# Editing a minibinder against Immunity protein 53

The target, Immunity protein 53 from Actinomycetes: MHDEYDELAPDVWTWLQAWYVTQCDGEWEHEFGVKIETVDNPGWSVDIDIAHTGLAGKPYGRQQVHRSQHDWVITWEENSHFHAACGPLNLGEALHTFRQWAEMHAPHTKNGRP

The starting binder, 74 residues long: GRRHVFRASRRQVLKVARSMYDNGLILRSTFEELAREIRASEDGRVVINYPKEMSPRSQRRMIRLVAEEVARSQ

Modelled complex:
């Protein structure tokens, strides 16, 4: 098990907010940028529009983890949207999966200014 | 249960229902009941009586996803 998420790195919620701010340009946030809802299982669904982001066109292989009836995560990409569905206590895990994908495809996230 | 009529082929509606189940958005029992009703419907006019366990938000999601699937084939 390798965990590069140290105590100095932001939690996934702080990271998601920063990622969201980075996408905001006066146009993007007028679409459905990030949607989080409940599902009947019970659990959560996540839908993130990535069409005009650095993730557009990047490959994402569907992933499925099932540990128990209420402990599961499914993630996939479809129609330029990142999707997740998960158990009631797995929302952070689902969002962390998105973070990992976004960071994998971030060429220069620090001081990447011209 | 709520009743809804999809103006779509059986294949289109089943594809959406299966995708929802495969992606964890509906229960297996919900998918099985939907599949049975879809297969029993007339092609192009799929009549669904939603299972009681299928919440109104899940019903609305299915309606949206079927509309999107139909639009992709036009």
């Amino acid at each position: 098990m390798h965990d590069e998420y140290d105590e100095l790195a932001p939690d996934v919620w702080t990271w998601l907010q920063a990622w969201y701010v980075t996408q905001c340009d006066g146009e993007w946030e007028h679409e459905f940028g990030v949607k989080i809802e409940t599902v009947d299982n019970p659990g959560w669904s996540v839908d993130i529009d990535i069409a005009h982001t650095g993730l557009a066109g990047k490959p994402y292989g569907r992933q499925q983890v099932h540990r128990s009836q209420h402990d599961w995560v499914i993630t996939w990409e479809e129609n330029s949207h990142f999707h997740a569905a998960c158990g009631p206590l797995n929302l952070g895990e689902a969002l962390h999966t998105f973070r990992q994908w976004a960071e994998m495809h971030a060429p220069h996230t620090k001081n990447g200014r011209p | 249960g709520r009743r809804h009529v999809f103006r779509a082929s059986r294949r289109q509606v089943l594809k959406v229902a299966r995708s929802m189940y495969d992606n964890g958005l509906i229960l297996r029992s919900t998918f099985e009941e939907l599949a049975r009703e879809i297969r029993a419907s007339e092609d192009g006019r799929v009549v669904i009586n939603y299972p009681k366990e299928m919440s109104p938000r899940s019903q609305r999601r299915m309606i949206r996803l079927v509309a999107e699937e139909v639009a992709r084939s036009q």

The target's site spans strands carrying charged K35, E37 and D47, polar T38 and S45, and hydrophobic V39, W72, I74, W76 and A85. Loops add D40, N41, R62 and N79. The binder meets it with the end of helix 1, the following loop, and helix 3 with the loop leading into it. All structures and binding changes here are computed, not measured.

## 1. L25Q+S55Y

What happens when two binder loop positions become glutamine and tyrosine?

Prediction: The mutant ranks far lower than the start, with no reliable bound arrangement. L25 only grazes the target, whereas S55 hydrogen-bonds to target D40 through backbone and side chain. Tyrosine may be too bulky there, though either edit could be responsible.

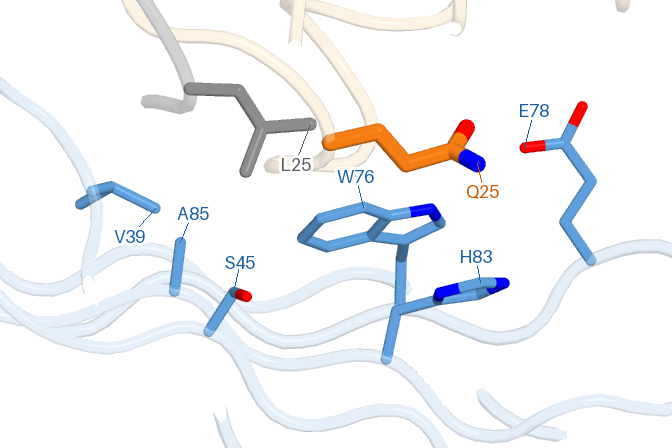
L25Q overlaid on the earlier pose, with the old side chain gray, the new one orange, and target residues including V39, S45 and A85 blue. These views use one predicted model apiece and draw its polar contacts as dashes; the description keeps to bonds found in a majority of the models.

## 2. I26N+R61N

How does asparagine fare in both the loop and helix 3?

Prediction: The pair is very harmful, leaving the binder's placement uncertain. R61 makes a salt bridge to target E37 and a hydrogen bond to S45, while I26 hardly meets the target. Short, neutral asparagine probably cannot replace arginine's reach and charge.

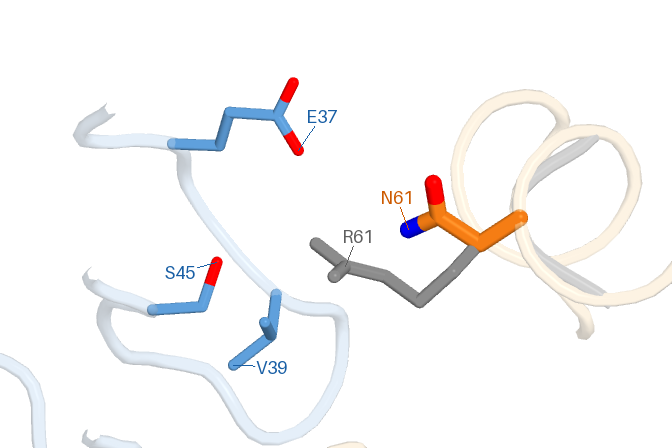
R61N on the earlier pose, near target E37, V39 and S45.

## 3. E53W+R57V

What if loop E53 and helix 3 R57 both turn hydrophobic?

Prediction: This mutant ranks higher and becomes the best design so far. R57's hydrogen bonds to target T38 and salt bridge to D40 give way to valine resting against E37. Binder R61 gains a hydrogen bond to the T38 backbone, perhaps using the vacated room. W53, like E53, only brushes target D40, but the edits' effects cannot be separated.

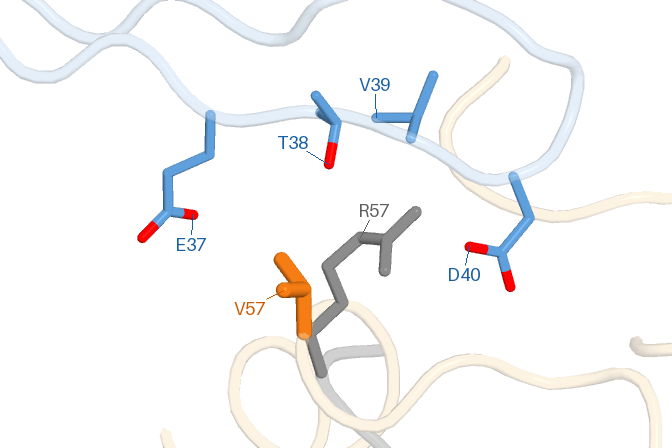
R57V beside target E37, T38, V39 and D40.

## 4. G24Q+M62F

What comes of giving loop G24 a side chain and making helix 3 M62 aromatic?

Prediction: The pair is helpful, and both edits are kept. Q24 retains the backbone hydrogen bond to target N41 and also lies against W72 and I74; covering that hydrophobic surface plausibly helps. Binder L25 now meets target A85, and binder R64 leans on K35. Position 62 makes no lasting target contact before or after.

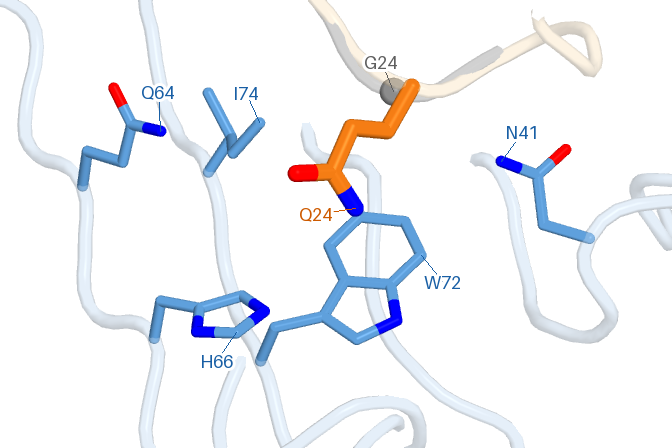
G24Q with target N41, W72 and I74.

## 5. N23D+R72K

Do two conservative swaps, in helices 1 and 3, matter?

Prediction: The mutant ranks far lower. D23 stays against target W76 and turns the hydrogen bond with R62 into a salt bridge. K72 only skims target N79, where R72 rests, and binder R64 loses its packing against K35. The salt bridge may not repay these losses or the cost of putting charge beside W76.

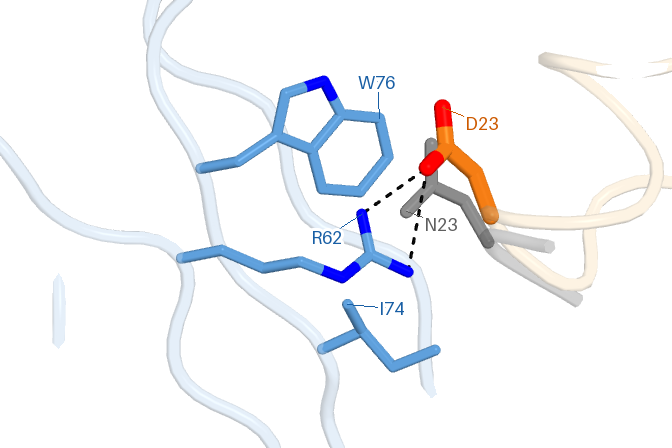
N23D with target R62, I74 and W76.

## 6. N23L+M54S

What about leucine in helix 1, with serine in the loop before helix 3?

Prediction: These edits are very harmful, and no dependable complex emerges. Leucine might suit target W76, but cannot reproduce N23's hydrogen bond to R62. M54 scarcely reaches target D40, making N23L the likelier cause.

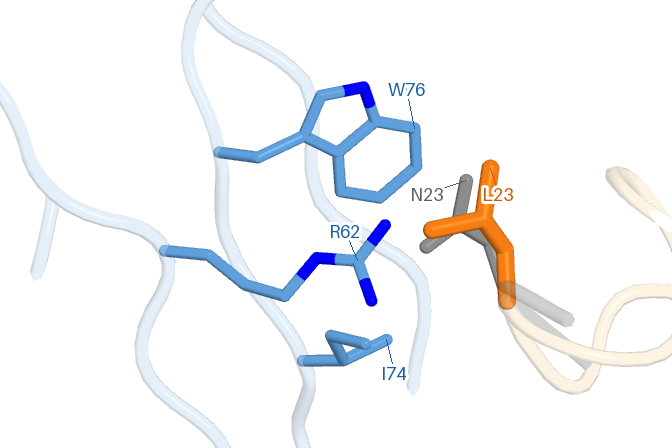
N23L beside target R62, I74 and W76.

## 7. Q24R+L25Q

How does the loop after helix 1 respond to greater polarity?

Prediction: The mutant ranks lower. R24 keeps Q24's contacts and adds a hydrogen bond to target H66. Q25 trades leucine's packing against target W76 and A85 for contact with V39 and a hydrogen bond to S45. The new bonds may not offset the cost of stripping water from polar groups.

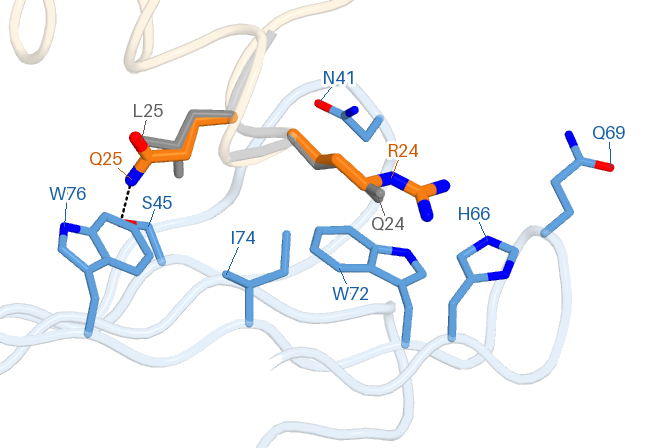
Q24R+L25Q among target S45, H66, W72, I74 and W76.

## 8. D22K+L25T

What follows from reversing a helix 1 charge and shortening loop residue 25?

Prediction: Ranking higher, this mutant becomes the best design so far. K22 lies along target R62 despite their like charges, replacing D22's backbone hydrogen bond. T25 sits against target V39 instead of W76 and A85. Binder I26 gains a backbone hydrogen bond to N41, and R61 a salt bridge to D47, while V57's packing against E37 and R61's bond to T38 disappear. The benefit may come from this wider resettling.

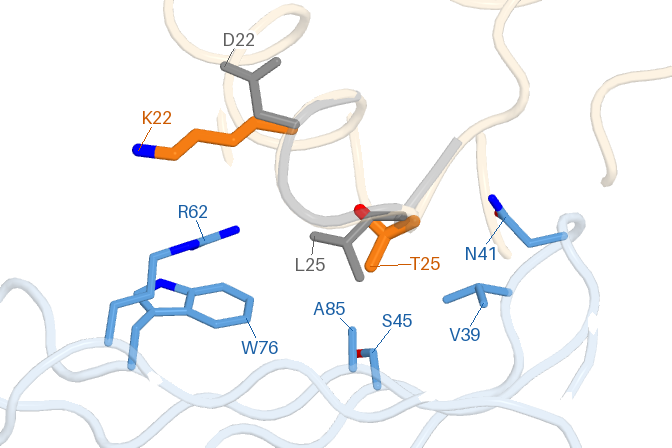
D22K+L25T with target V39, R62, W76 and A85.

## 9. K22S+I26T

How do small hydroxyl side chains fare in helix 1 and the adjoining loop?

Prediction: The mutant ranks far lower and cannot be placed reliably. Serine lacks the long chain that K22 lays against target R62. I26 bonds to target N41 through its backbone, so any harm from threonine may act through loop shape.

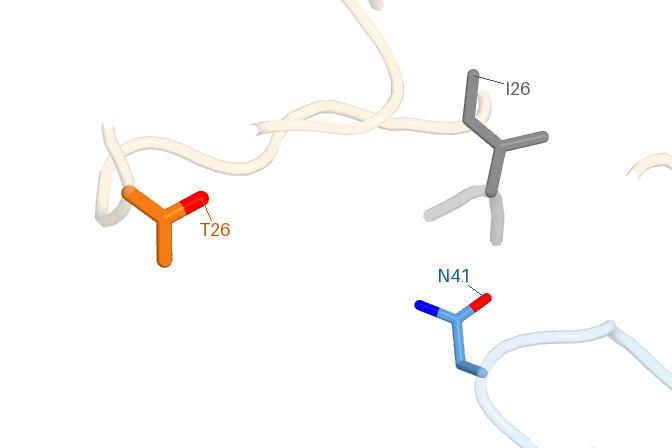
I26T on the earlier pose, beside target N41.

## 10. R64A+R72T

What if two helix 3 arginines become small and neutral?

Prediction: The change is very harmful, and the binding mode is unresolved. Although R64 shares target K35's charge, it packs against that lysine and forms a salt bridge with E37. R72 rests on target N79. Losing these contacts probably outweighs any relief from repulsion.

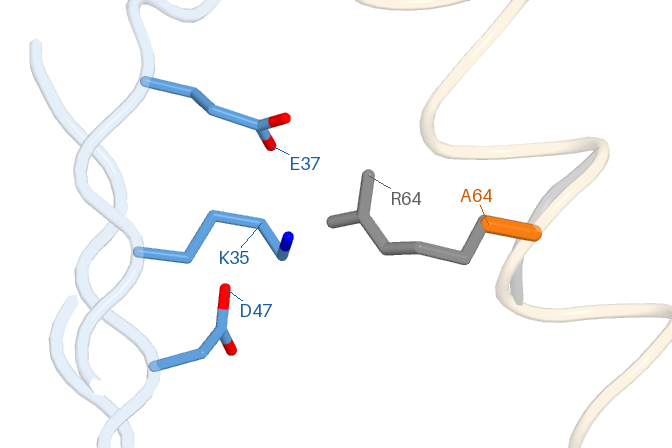
R64A on the earlier pose, near target K35, E37 and D47.

## 11. Q24R+T25Q

How do arginine and glutamine fare in the loop now that K22 is present?

Prediction: This mutant ranks far lower, without a trustworthy pose. Longer side chains may disturb Q24's fit against target W72 and I74 and T25's against V39. Mutant 7 holds a pose with the same loop and D22, a difference the contacts do not explain.

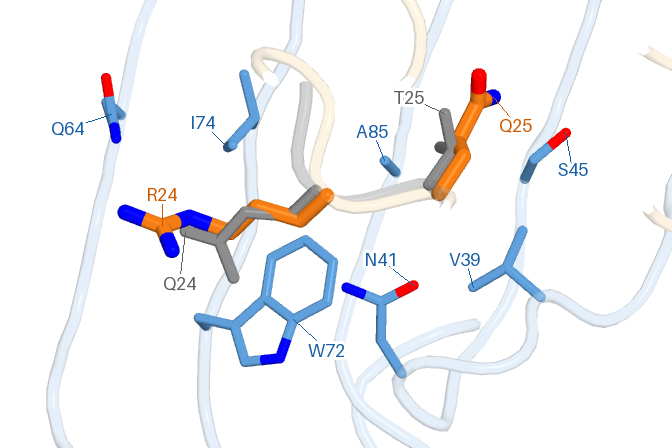
Q24R+T25Q on the earlier pose, with target V39, N41, W72 and I74.

## 12. Q24W+S58R

What does extra bulk do in the loop and helix 3?

Prediction: It is very harmful, leaving no clear docking position. Tryptophan may not fit where Q24 meets target W72 and I74. Arginine could attract target D40, but may crowd the spot where little S58 hydrogen-bonds to it.

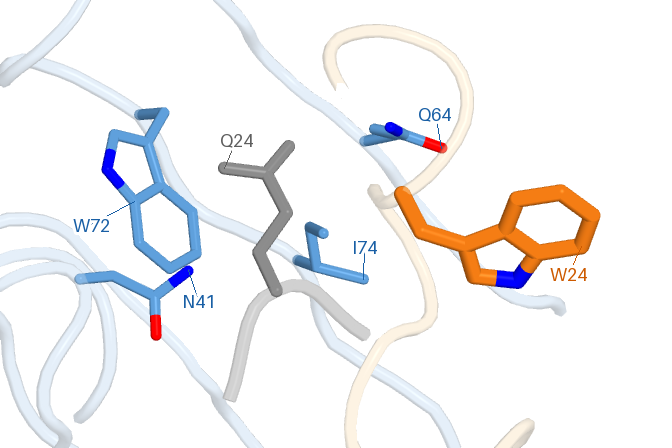
Q24W on the earlier pose, near target N41, W72 and I74.

## 13. K22N+V57D

What if helix 1 loses a positive charge and helix 3 gains a negative one?

Prediction: The mutant ranks far lower, its placement uncertain. V57 now only grazes target T38, but aspartate there may be repelled by nearby E37 and D40. Asparagine may also forfeit K22's packing against target R62.

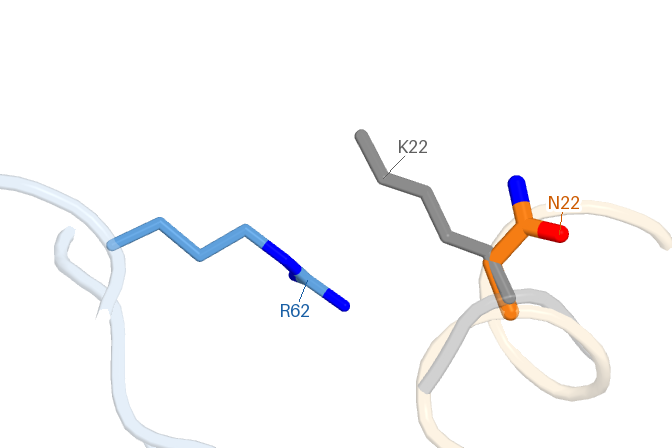
K22N on the earlier pose, beside target R62.

## 14. N23R+T25E

How do opposite charges fare around the end of helix 1?

Prediction: They are very harmful, and no convincing complex forms. Arginine puts positive charge where N23 hydrogen-bonds to target R62, and glutamate puts negative charge where T25 touches hydrophobic V39. Either mismatch could explain the result.

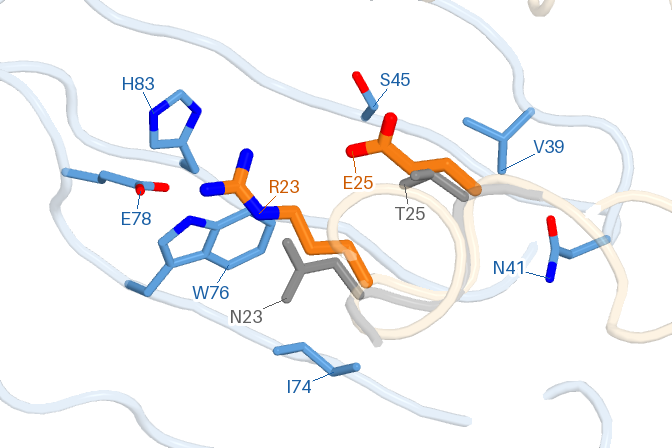
N23R+T25E on the earlier pose, with target V39, S45 and W76.

## 15. Q24S+V57Q

What happens when loop residue 24 shrinks and helix 3 residue 57 lengthens?

Prediction: The mutant ranks far lower and lacks a dependable pose. Serine could keep Q24's backbone bond to target N41, but probably cannot reach W72 and I74. Glutamine may also crowd target T38, which V57 merely brushes.

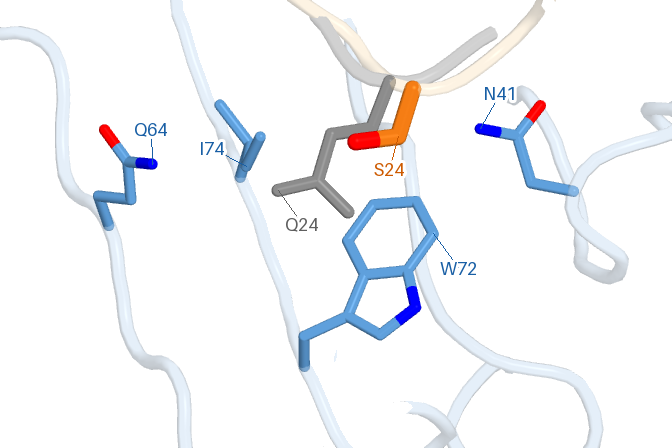
Q24S on the earlier pose, near target N41, W72 and I74.

## 16. Q24S+R64M

And if that serine comes with methionine in helix 3?

Prediction: This pair is also very harmful, with no settled arrangement. Methionine cannot make R64's salt bridge to target E37. Q24S appears in both this mutant and the previous one, which suggests that Q24's packing matters without isolating it.

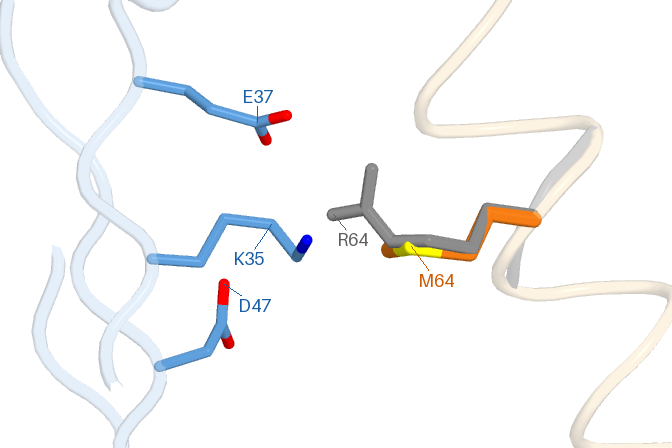
R64M on the earlier pose, with target K35, E37 and D47.

## 17. N23V+R72D

What do valine in helix 1 and a charge reversal in helix 3 bring?

Prediction: The mutant ranks far lower, and its docking is unclear. Valine cannot supply N23's hydrogen bond to target R62, and aspartate probably lacks R72's reach to target N79.

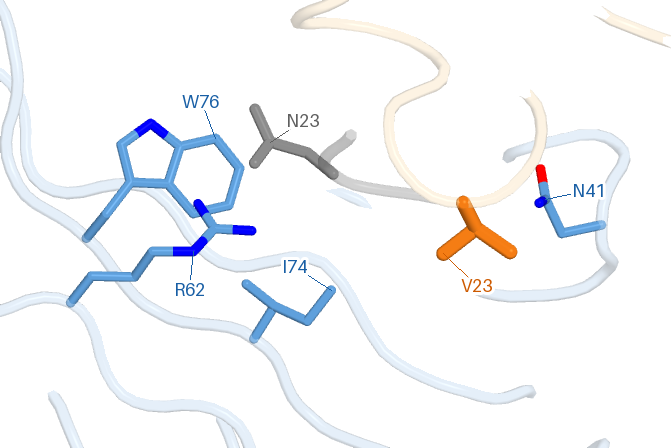
N23V on the earlier pose, near target R62, I74 and W76.

## 18. N23L+Q24Y

What if the neighboring amides where helix 1 ends become leucine and tyrosine?

Prediction: The pair is very harmful, yielding no reliable complex. Target W72, I74 and W76 offer hydrophobic surface, but leucine gives up the hydrogen bond to R62, and a rigid ring may fit less well than flexible Q24.

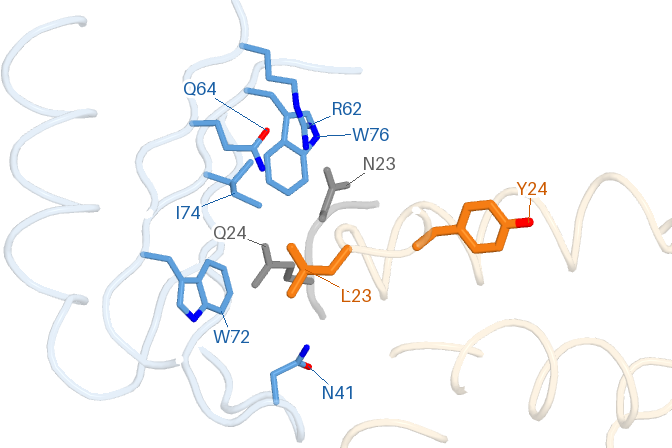
N23L+Q24Y on the earlier pose, with target R62, W72, I74 and W76.

## What this target wants

The best design overall is mutant 8, which carries D22K+G24Q+L25T+E53W+R57V+M62F. It ranks far higher than the start, and its interface is predicted with confidence.

Its sequence: GRRHVFRASRRQVLKVARSMYKNQTILRSTFEELAREIRASEDGRVVINYPKWMSPVSQRRFIRLVAEEVARSQ

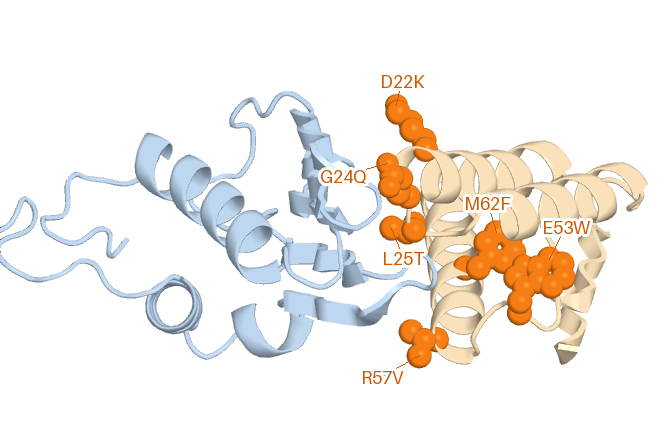
The final complex, with the target pale blue, the binder pale orange, and side chains that differ from the start as orange spheres.

Because edits always come in pairs, preferences at single positions are inferences. Around the end of binder helix 1, the predictions favor lysine at 22 lying along target R62, and a neutral amide, N23, bonding to R62 while touching W76. In the loop they favor glutamine at 24 over target W72 and I74, compact threonine at 25 against V39, and backbone hydrogen bonds from positions 24 and 26 to N41.

In and just before helix 3, they favor small hydrogen-bonding S55 and S58 at target D40. Long, positive side chains suit the rest: binder R61 reaches E37, D47 and S45, R64 reaches E37 and K35, and R72 rests on N79. Valine can replace arginine at 57, while W53 and F62 have no clear interface role.

The predictions argue against replacing N23 or those three arginines, enlarging the serines, putting glutamine or glutamate at 25, exchanging Q24 for serine, arginine or an aromatic residue, and bringing negative charge near target E37 and D40. An added hydrogen bond or salt bridge does not by itself ensure better predicted binding.